# Minibinder variants against a Chloroflexota trypsin-like peptidase domain-containing protein

Target sequence: MLPALHAAQVDIRVHVSAMLNVTPFVARQKVGGLVLSKVGTGVGSDEPSLIVTSEHVVWRVPLFLALPGLGRLGEVGEIDVDAQTGEVLADRATLEQIVENAKRLAPNSAL

Starting binder sequence (87 residues): SDKKYAKLAKELDKKVKKVKDDVVDGKITLKQAKQKVKDLAKDLYDKLKKEIPGFKPEQADADLYLKNFMENFKDYAYNEGLIDYNQ

Predicted complex (target, then binder):
Amino acid sequence: MLPALHAAQVDIRVHVSAMLNVTPFVARQKVGGLVLSKVGTGVGSDEPSLIVTSEHVVWRVPLFLALPGLGRLGEVGEIDVDAQTGEVLADRATLEQIVENAKRLAPNSAL
Amino acid sequence: SDKKYAKLAKELDKKVKKVKDDVVDGKITLKQAKQKVKDLAKDLYDKLKKEIPGFKPEQADADLYLKNFMENFKDYAYNEGLIDYNQ
């Protein structure tokens, strides 16, 4: 049997029309408030990206851990904000994963 | 030295969370909270230099921590009704 390495051309055209009611600044601020209250004081954010999925148009806010004396330690995850409604799309499992990621980056669970 | 750093950093996290709570409770202003967090981060920096031989922290790391806190806390304070956004 031959390996299935045949190239196939797929032509997919997608049209998305959506109202952006939330700026990346607002999305970043909403996420910042949430992580301060639910994750820890050493979590910062980077510039959001506009992401289109089958269900949402979202601002994806990347998060990183930075601690005094150690600097930026690495990424701990991301939180999406619905760009149309402003809803922060983070459940408990998402927040728990971010906390766990931060614990792995911090020396001896400094968080 | 990792254990010593972790203890100090955990203490900082607790103290900064208390500063946040003090603003929520109306005991201090946001401006006072900024100064307190700045002082706490500097204190950690100073302790790291003194108490962990060979550890060479940079002041810029404390400045990044303060910047992240202030960015996050302003929105938290607005969402809790403690301030209005005045740009």

The site on this Chloroflexota protein comprised a helix running through Gln29, Leu36 and Ser37, the Thr41–Gly44 segment, the Pro68–Gly69 loop with its flanking strands, and the Pro107–Leu111 tail. The binder approached it mainly through helices 1 and 3. All structures and binding effects described here were computed, and none was measured. Each trial was compared with its parent, the best design up to that point.

## Contacts around target Thr41, Pro68 and Leu36

Trial 1 combined Tyr5→Glu/Asp61→Asn/Phe69→Glu. Tyr5, in helix 1, had lain against target Leu67, Leu70 and Pro107 and hydrogen-bonded to the Pro68 backbone. In helix 3, Asp61 had touched target Pro68, Gly69 and Gly71, and Phe69 target Leu36. The combination was predicted to destabilize the complex severely, and no reliable binding mode emerged. Placing two carboxylates against nonpolar surfaces was a plausible cause, although the individual effects were not separated.

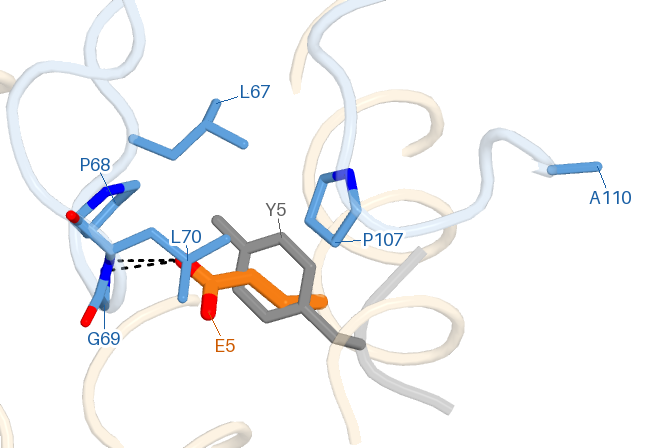
Tyr5→Glu near target Leu67, Pro68, Leu70 and Pro107, with the old side chain gray, the new one orange and target residues blue. These views use one predicted model apiece and draw its polar contacts as dashes; the text counts only contacts that most of the models share.

Trial 2 introduced Lys10→His/Tyr65→Phe/Phe69→Ser. Lys10, in helix 1, had shared a backbone hydrogen bond with target Ala110. Tyr65, in helix 3, had hydrogen-bonded to target Thr41 and packed against Thr41, Gly42 and Pro68, while Phe69 had covered target Leu36. The variant ranked lower and could not be placed with confidence. Serine may have been too small and polar for Leu36, but no mutation was isolated here.

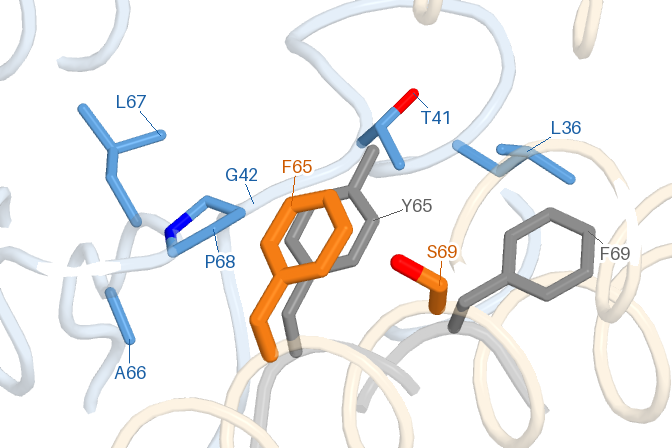
Tyr65→Phe/Phe69→Ser near target Leu36, Thr41, Gly42 and Pro68.

In trial 3, Tyr65→Leu alone replaced the ring between target Thr41, Gly42 and Pro68. The predicted effect was strongly negative, and the binder's position became uncertain. Leucine is hydrophobic but probably could not span these residues as a flat ring did.

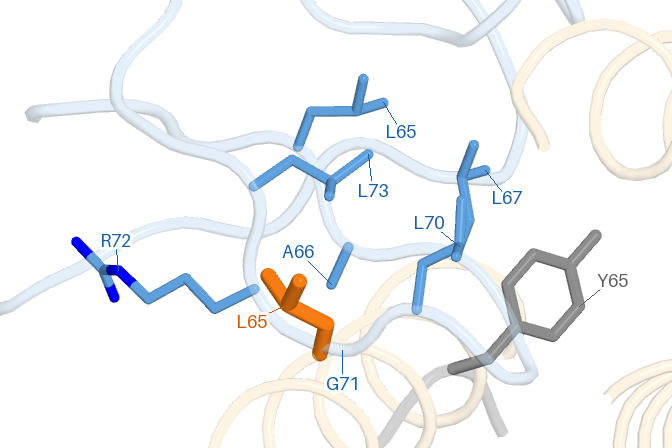
Tyr65→Leu, superimposed on the parent's pose, with target Ala66, Leu67, Leu70 and Arg72.

## The target's strands, loops and Gln29

Trial 4 made Leu64→Phe at a helix 3 position that rested on target Ala66. The ranking was essentially unchanged. The ring reached both Ala66 and Phe64 of the target, but the extra packing apparently added little.

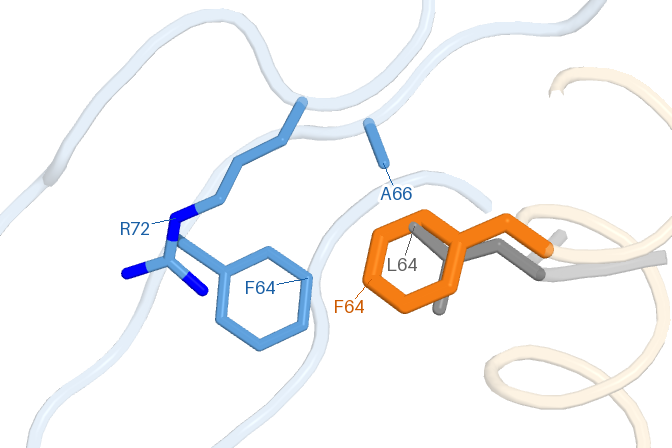
Binder Leu64→Phe beside target Phe64, Ala66 and Arg72.

Lys10→Met, in trial 5, altered the residue whose backbone bonded to target Ala110. Its predicted effect was neutral. Methionine only grazed Ala110, suggesting that neither the charge nor that bond was essential.

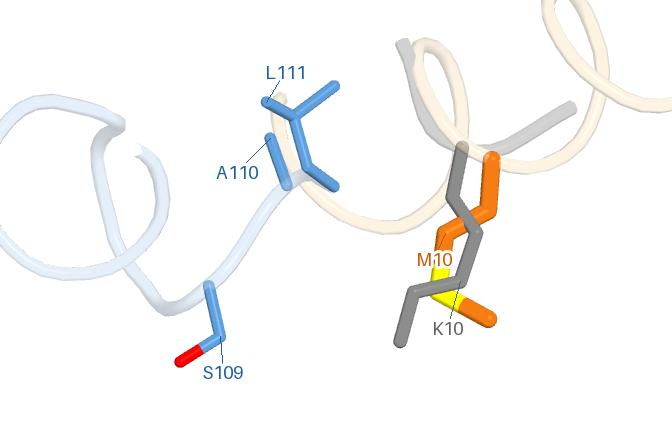
Lys10→Met beside target Ser109, Ala110 and Leu111.

Trial 6 tested Tyr65→Ile at the contact with target Thr41, Gly42 and Pro68. It was predicted to impair binding greatly, leaving no dependable model of the complex. As with leucine, a branched aliphatic side chain seemed a poor substitute for the aromatic ring.

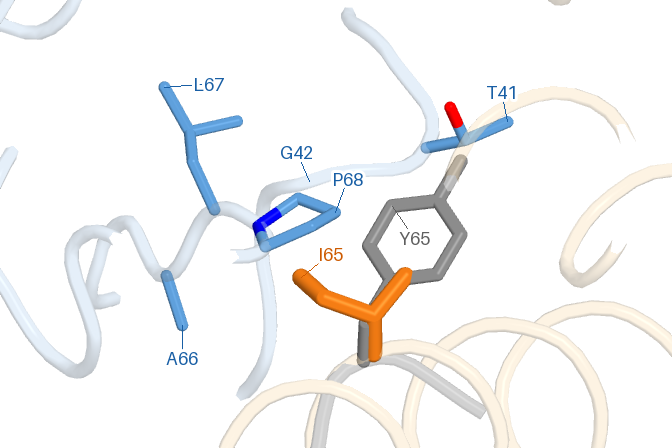
Tyr65→Ile among target Thr41, Gly42 and Pro68.

In trial 7, Lys3→Ala shortened a helix 1 residue that had brushed target Asn108. The variant ranked about level with the parent. Alanine made no persistent target contact, consistent with a peripheral position.

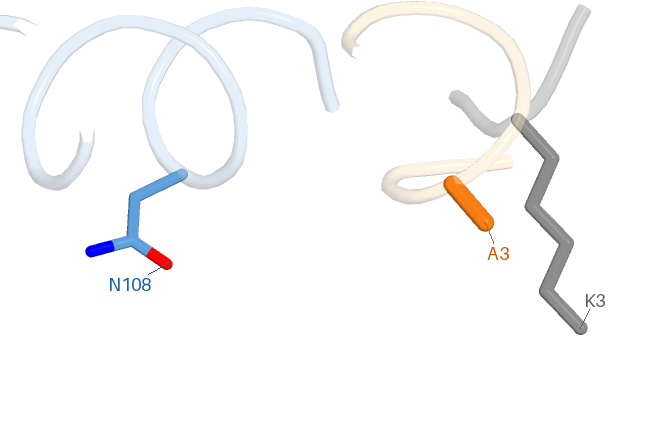
Lys3→Ala near target Asn108.

Trial 8 placed a charge at the contact with target Ala66 through Leu64→Glu. Predicted binding hardly changed. Glutamate formed a salt bridge with target Arg72, which may have offset the lost nonpolar packing.

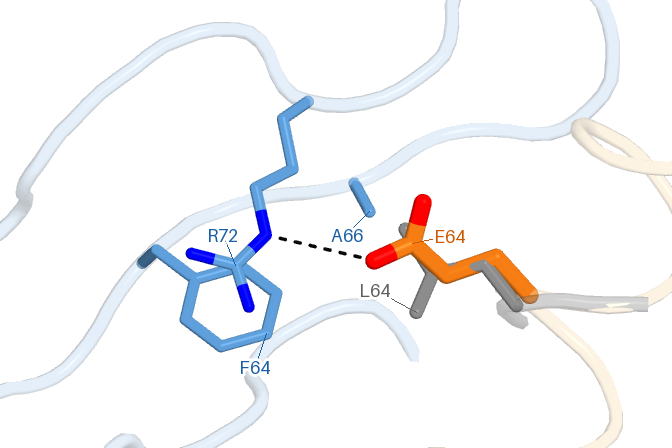
Binder Leu64→Glu beside target Phe64, Ala66 and Arg72.

Trial 9 combined Lys3→Arg/Asp75→Leu/Tyr85→Leu. Lys3 had skimmed target Asn108, Asp75 in helix 3 had leaned on target Gln29, and the loop residue Tyr85 had no stable partner. The net predicted effect was negligible. Leu75 kept the Gln29 contact and added a hydrogen bond through its backbone, while the other two positions remained marginal, which probably explained the similar ranking.

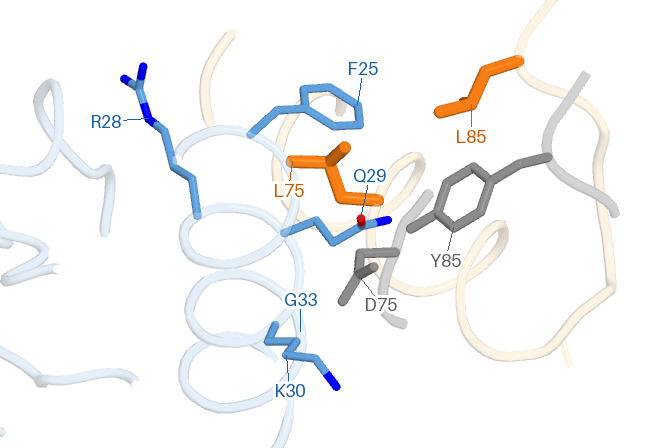
Asp75→Leu/Tyr85→Leu near target Phe25, Arg28 and Gln29.

## The Pro68 loop and the target's tail

Trial 10, still on the starting design, made Leu44→Phe where helix 2 met target Pro68. It was predicted to stabilize the complex substantially and became the parent. Phe44 kept the Pro68 contact, and neighboring Tyr45 gained packing and a hydrogen bond to the backbone of target Gly69. Binder Lys10 also bonded to the target's Ser109 backbone, although Asp2, Val16 and Asp61 lost contacts. Aromatic faces pack well against proline rings, so phenylalanine may have seated helix 2 more snugly on this loop.

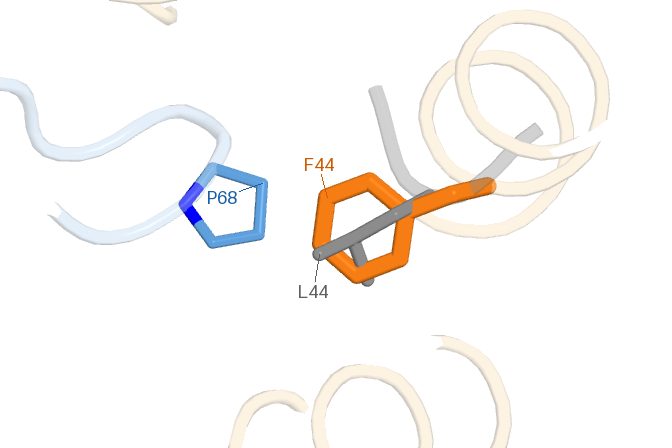
Leu44→Phe beside target Pro68.

In trial 11, Lys10→Leu replaced the lysine now bonded to the backbone of target Ser109. The ranking stayed much the same. Leucine lay against target Ala110 and Leu111, apparently an even exchange of polar for nonpolar contact.

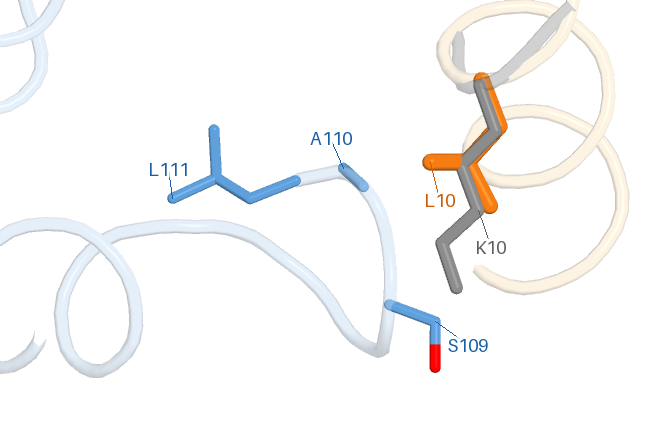
Lys10→Leu beside target Ser109, Ala110 and Leu111.

Trial 12 introduced Ala41→Ile at a helix 2 position with no consistent target contact. The variant ranked higher and was carried forward. Isoleucine only just reached target Pro68, while binder Asp61 gained packing on Pro68 and Gly69, and binder Lys10, Leu12 and Leu64 each lost a contact. The benefit may have been indirect, through packing within the binder, since the contacts did not clearly explain it.

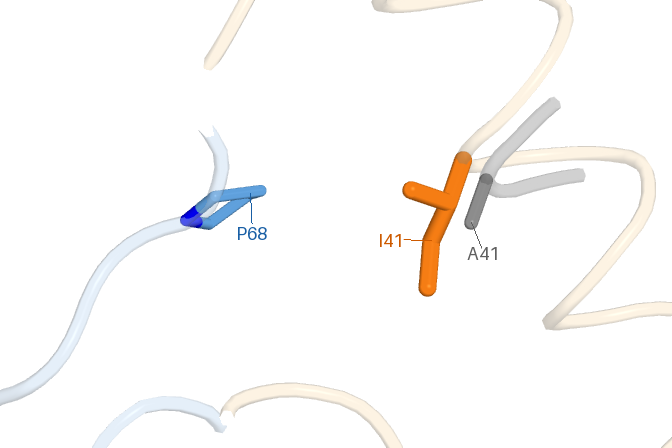
Binder Ala41→Ile near target Pro68.

Trial 13 tested Tyr65→Phe alone, removing the hydroxyl from the residue hydrogen-bonded to target Thr41. It was predicted to neither improve nor impair binding appreciably. Phenylalanine lost the bond but still packed against target Thr41, Gly42 and Pro68. Together with the leucine and isoleucine variants, this implied that the ring mattered more than the hydroxyl. It also pointed toward the other mutations in trial 2, although that parent differed.

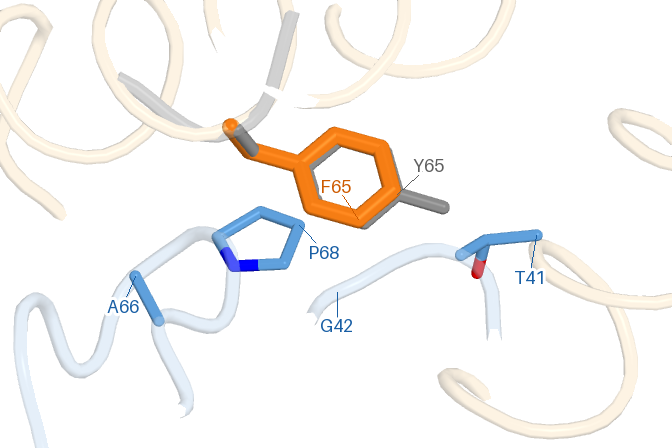
Tyr65→Phe among target Thr41, Gly42, Ala66 and Pro68.

## The target helix and Thr41

Trial 14 combined Asp13→Thr/Lys17→Arg/Phe73→Leu. In helix 1, Asp13 had hydrogen-bonded to target Thr41 and Lys17 had rested against it, while Phe73 in helix 3 had contacted target Leu36. The predicted effect was positive, and all three mutations entered the parent. Thr13 and Arg17 only lightly touched Thr41 and the target's tail, and Leu73 stayed on Leu36. Binder Asn68 gained packing on target Phe64, and binder Asn79 bonded to the target's Gln29 backbone. Helix 3 may have settled more closely, but no single mutation could be credited.

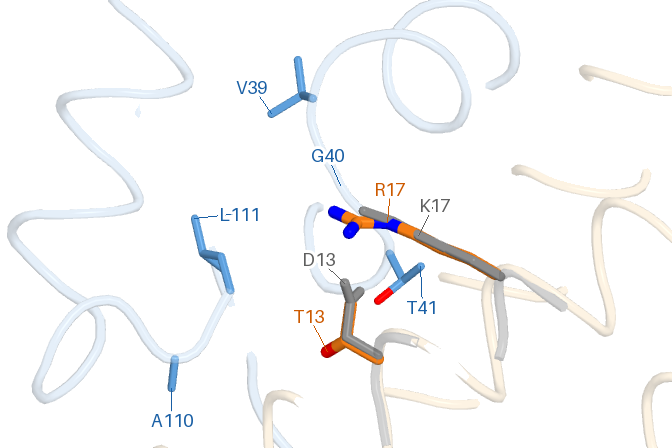
Asp13→Thr/Lys17→Arg near target Thr41, Ala110 and Leu111.

Arg17→Trp, in trial 15, changed a residue in glancing contact with target Thr41 and Leu111. The variant ranked alongside the parent. Tryptophan packed against target Ser37 and Thr41, but binder Lys20 lost its contact with target Leu36, possibly cancelling any gain.

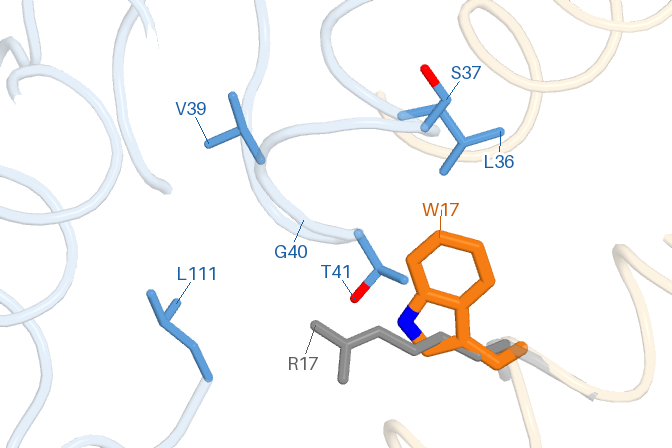
Arg17→Trp near target Leu36, Ser37, Thr41 and Leu111.

Trial 16 made Arg17→Leu/Ile41→Phe/Asp75→His. Arg17 had grazed target Thr41 and Leu111, Ile41 had brushed target Pro68, and Asp75 had lain against target Gln29 and Gly32. The set was predicted to destabilize the complex markedly and was not retained. Leu17 packed against Thr41, His75 kept both partners, and Phe41 had no lasting target contact. These modest changes did not account for the large drop. Crowding by Phe41 inside the binder was one untested possibility.

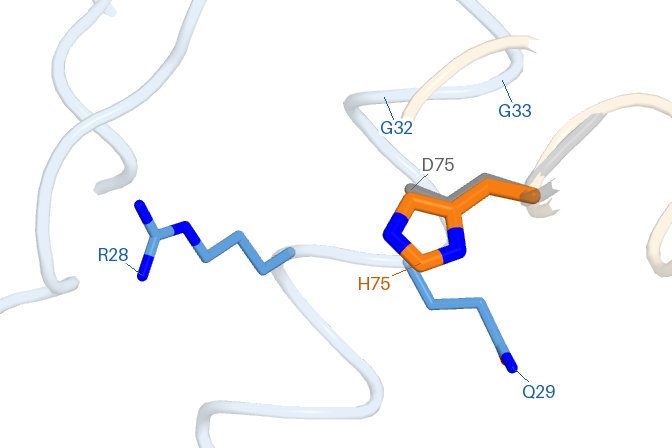
Asp75→His beside target Arg28, Gln29, Gly32 and Gly33.

## The complete interface

The best design came from trial 14 and ranked far higher than the start. It carried Asp13→Thr/Lys17→Arg/Ala41→Ile/Leu44→Phe/Phe73→Leu.

Final binder sequence: SDKKYAKLAKELTKKVRKVKDDVVDGKITLKQAKQKVKDLIKDFYDKLKKEIPGFKPEQADADLYLKNFMENLKDYAYNEGLIDYNQ

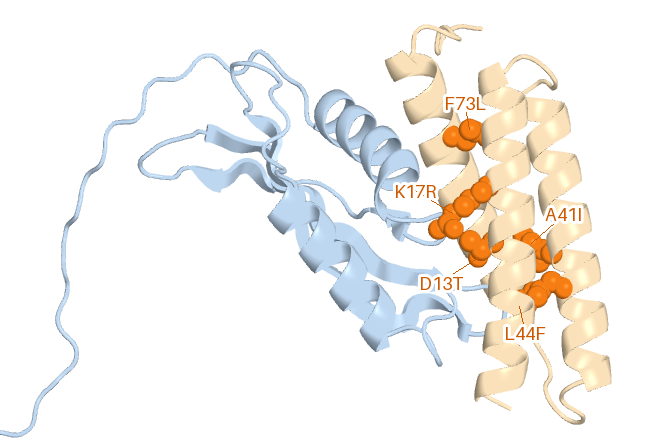
The final complex, with the target pale blue, the binder pale orange and side chains that differ from the start as orange spheres.

The predictions favored aromatic rings around target Pro68: phenylalanine at binder position 44, and tyrosine or phenylalanine at position 65, reaching across to target Thr41 and Gly42. Isoleucine was preferred to alanine at binder position 41. The best design also kept Tyr5 against target Leu70 and Pro107 and covered target Leu36 with nonpolar Phe69 and Leu73. Support for those three residues, and for Thr13 and Arg17, came only from combined mutations.

Binder positions 3, 10 and 64 tolerated the single mutations tried, and added contacts at 17 or 64 brought no predicted gain. The clearest thing to avoid was a branched aliphatic residue at position 65. Less certainly, the predictions argued against glutamate at position 5, polar or charged residues at 69, and phenylalanine at 41 alongside Leu17 and His75.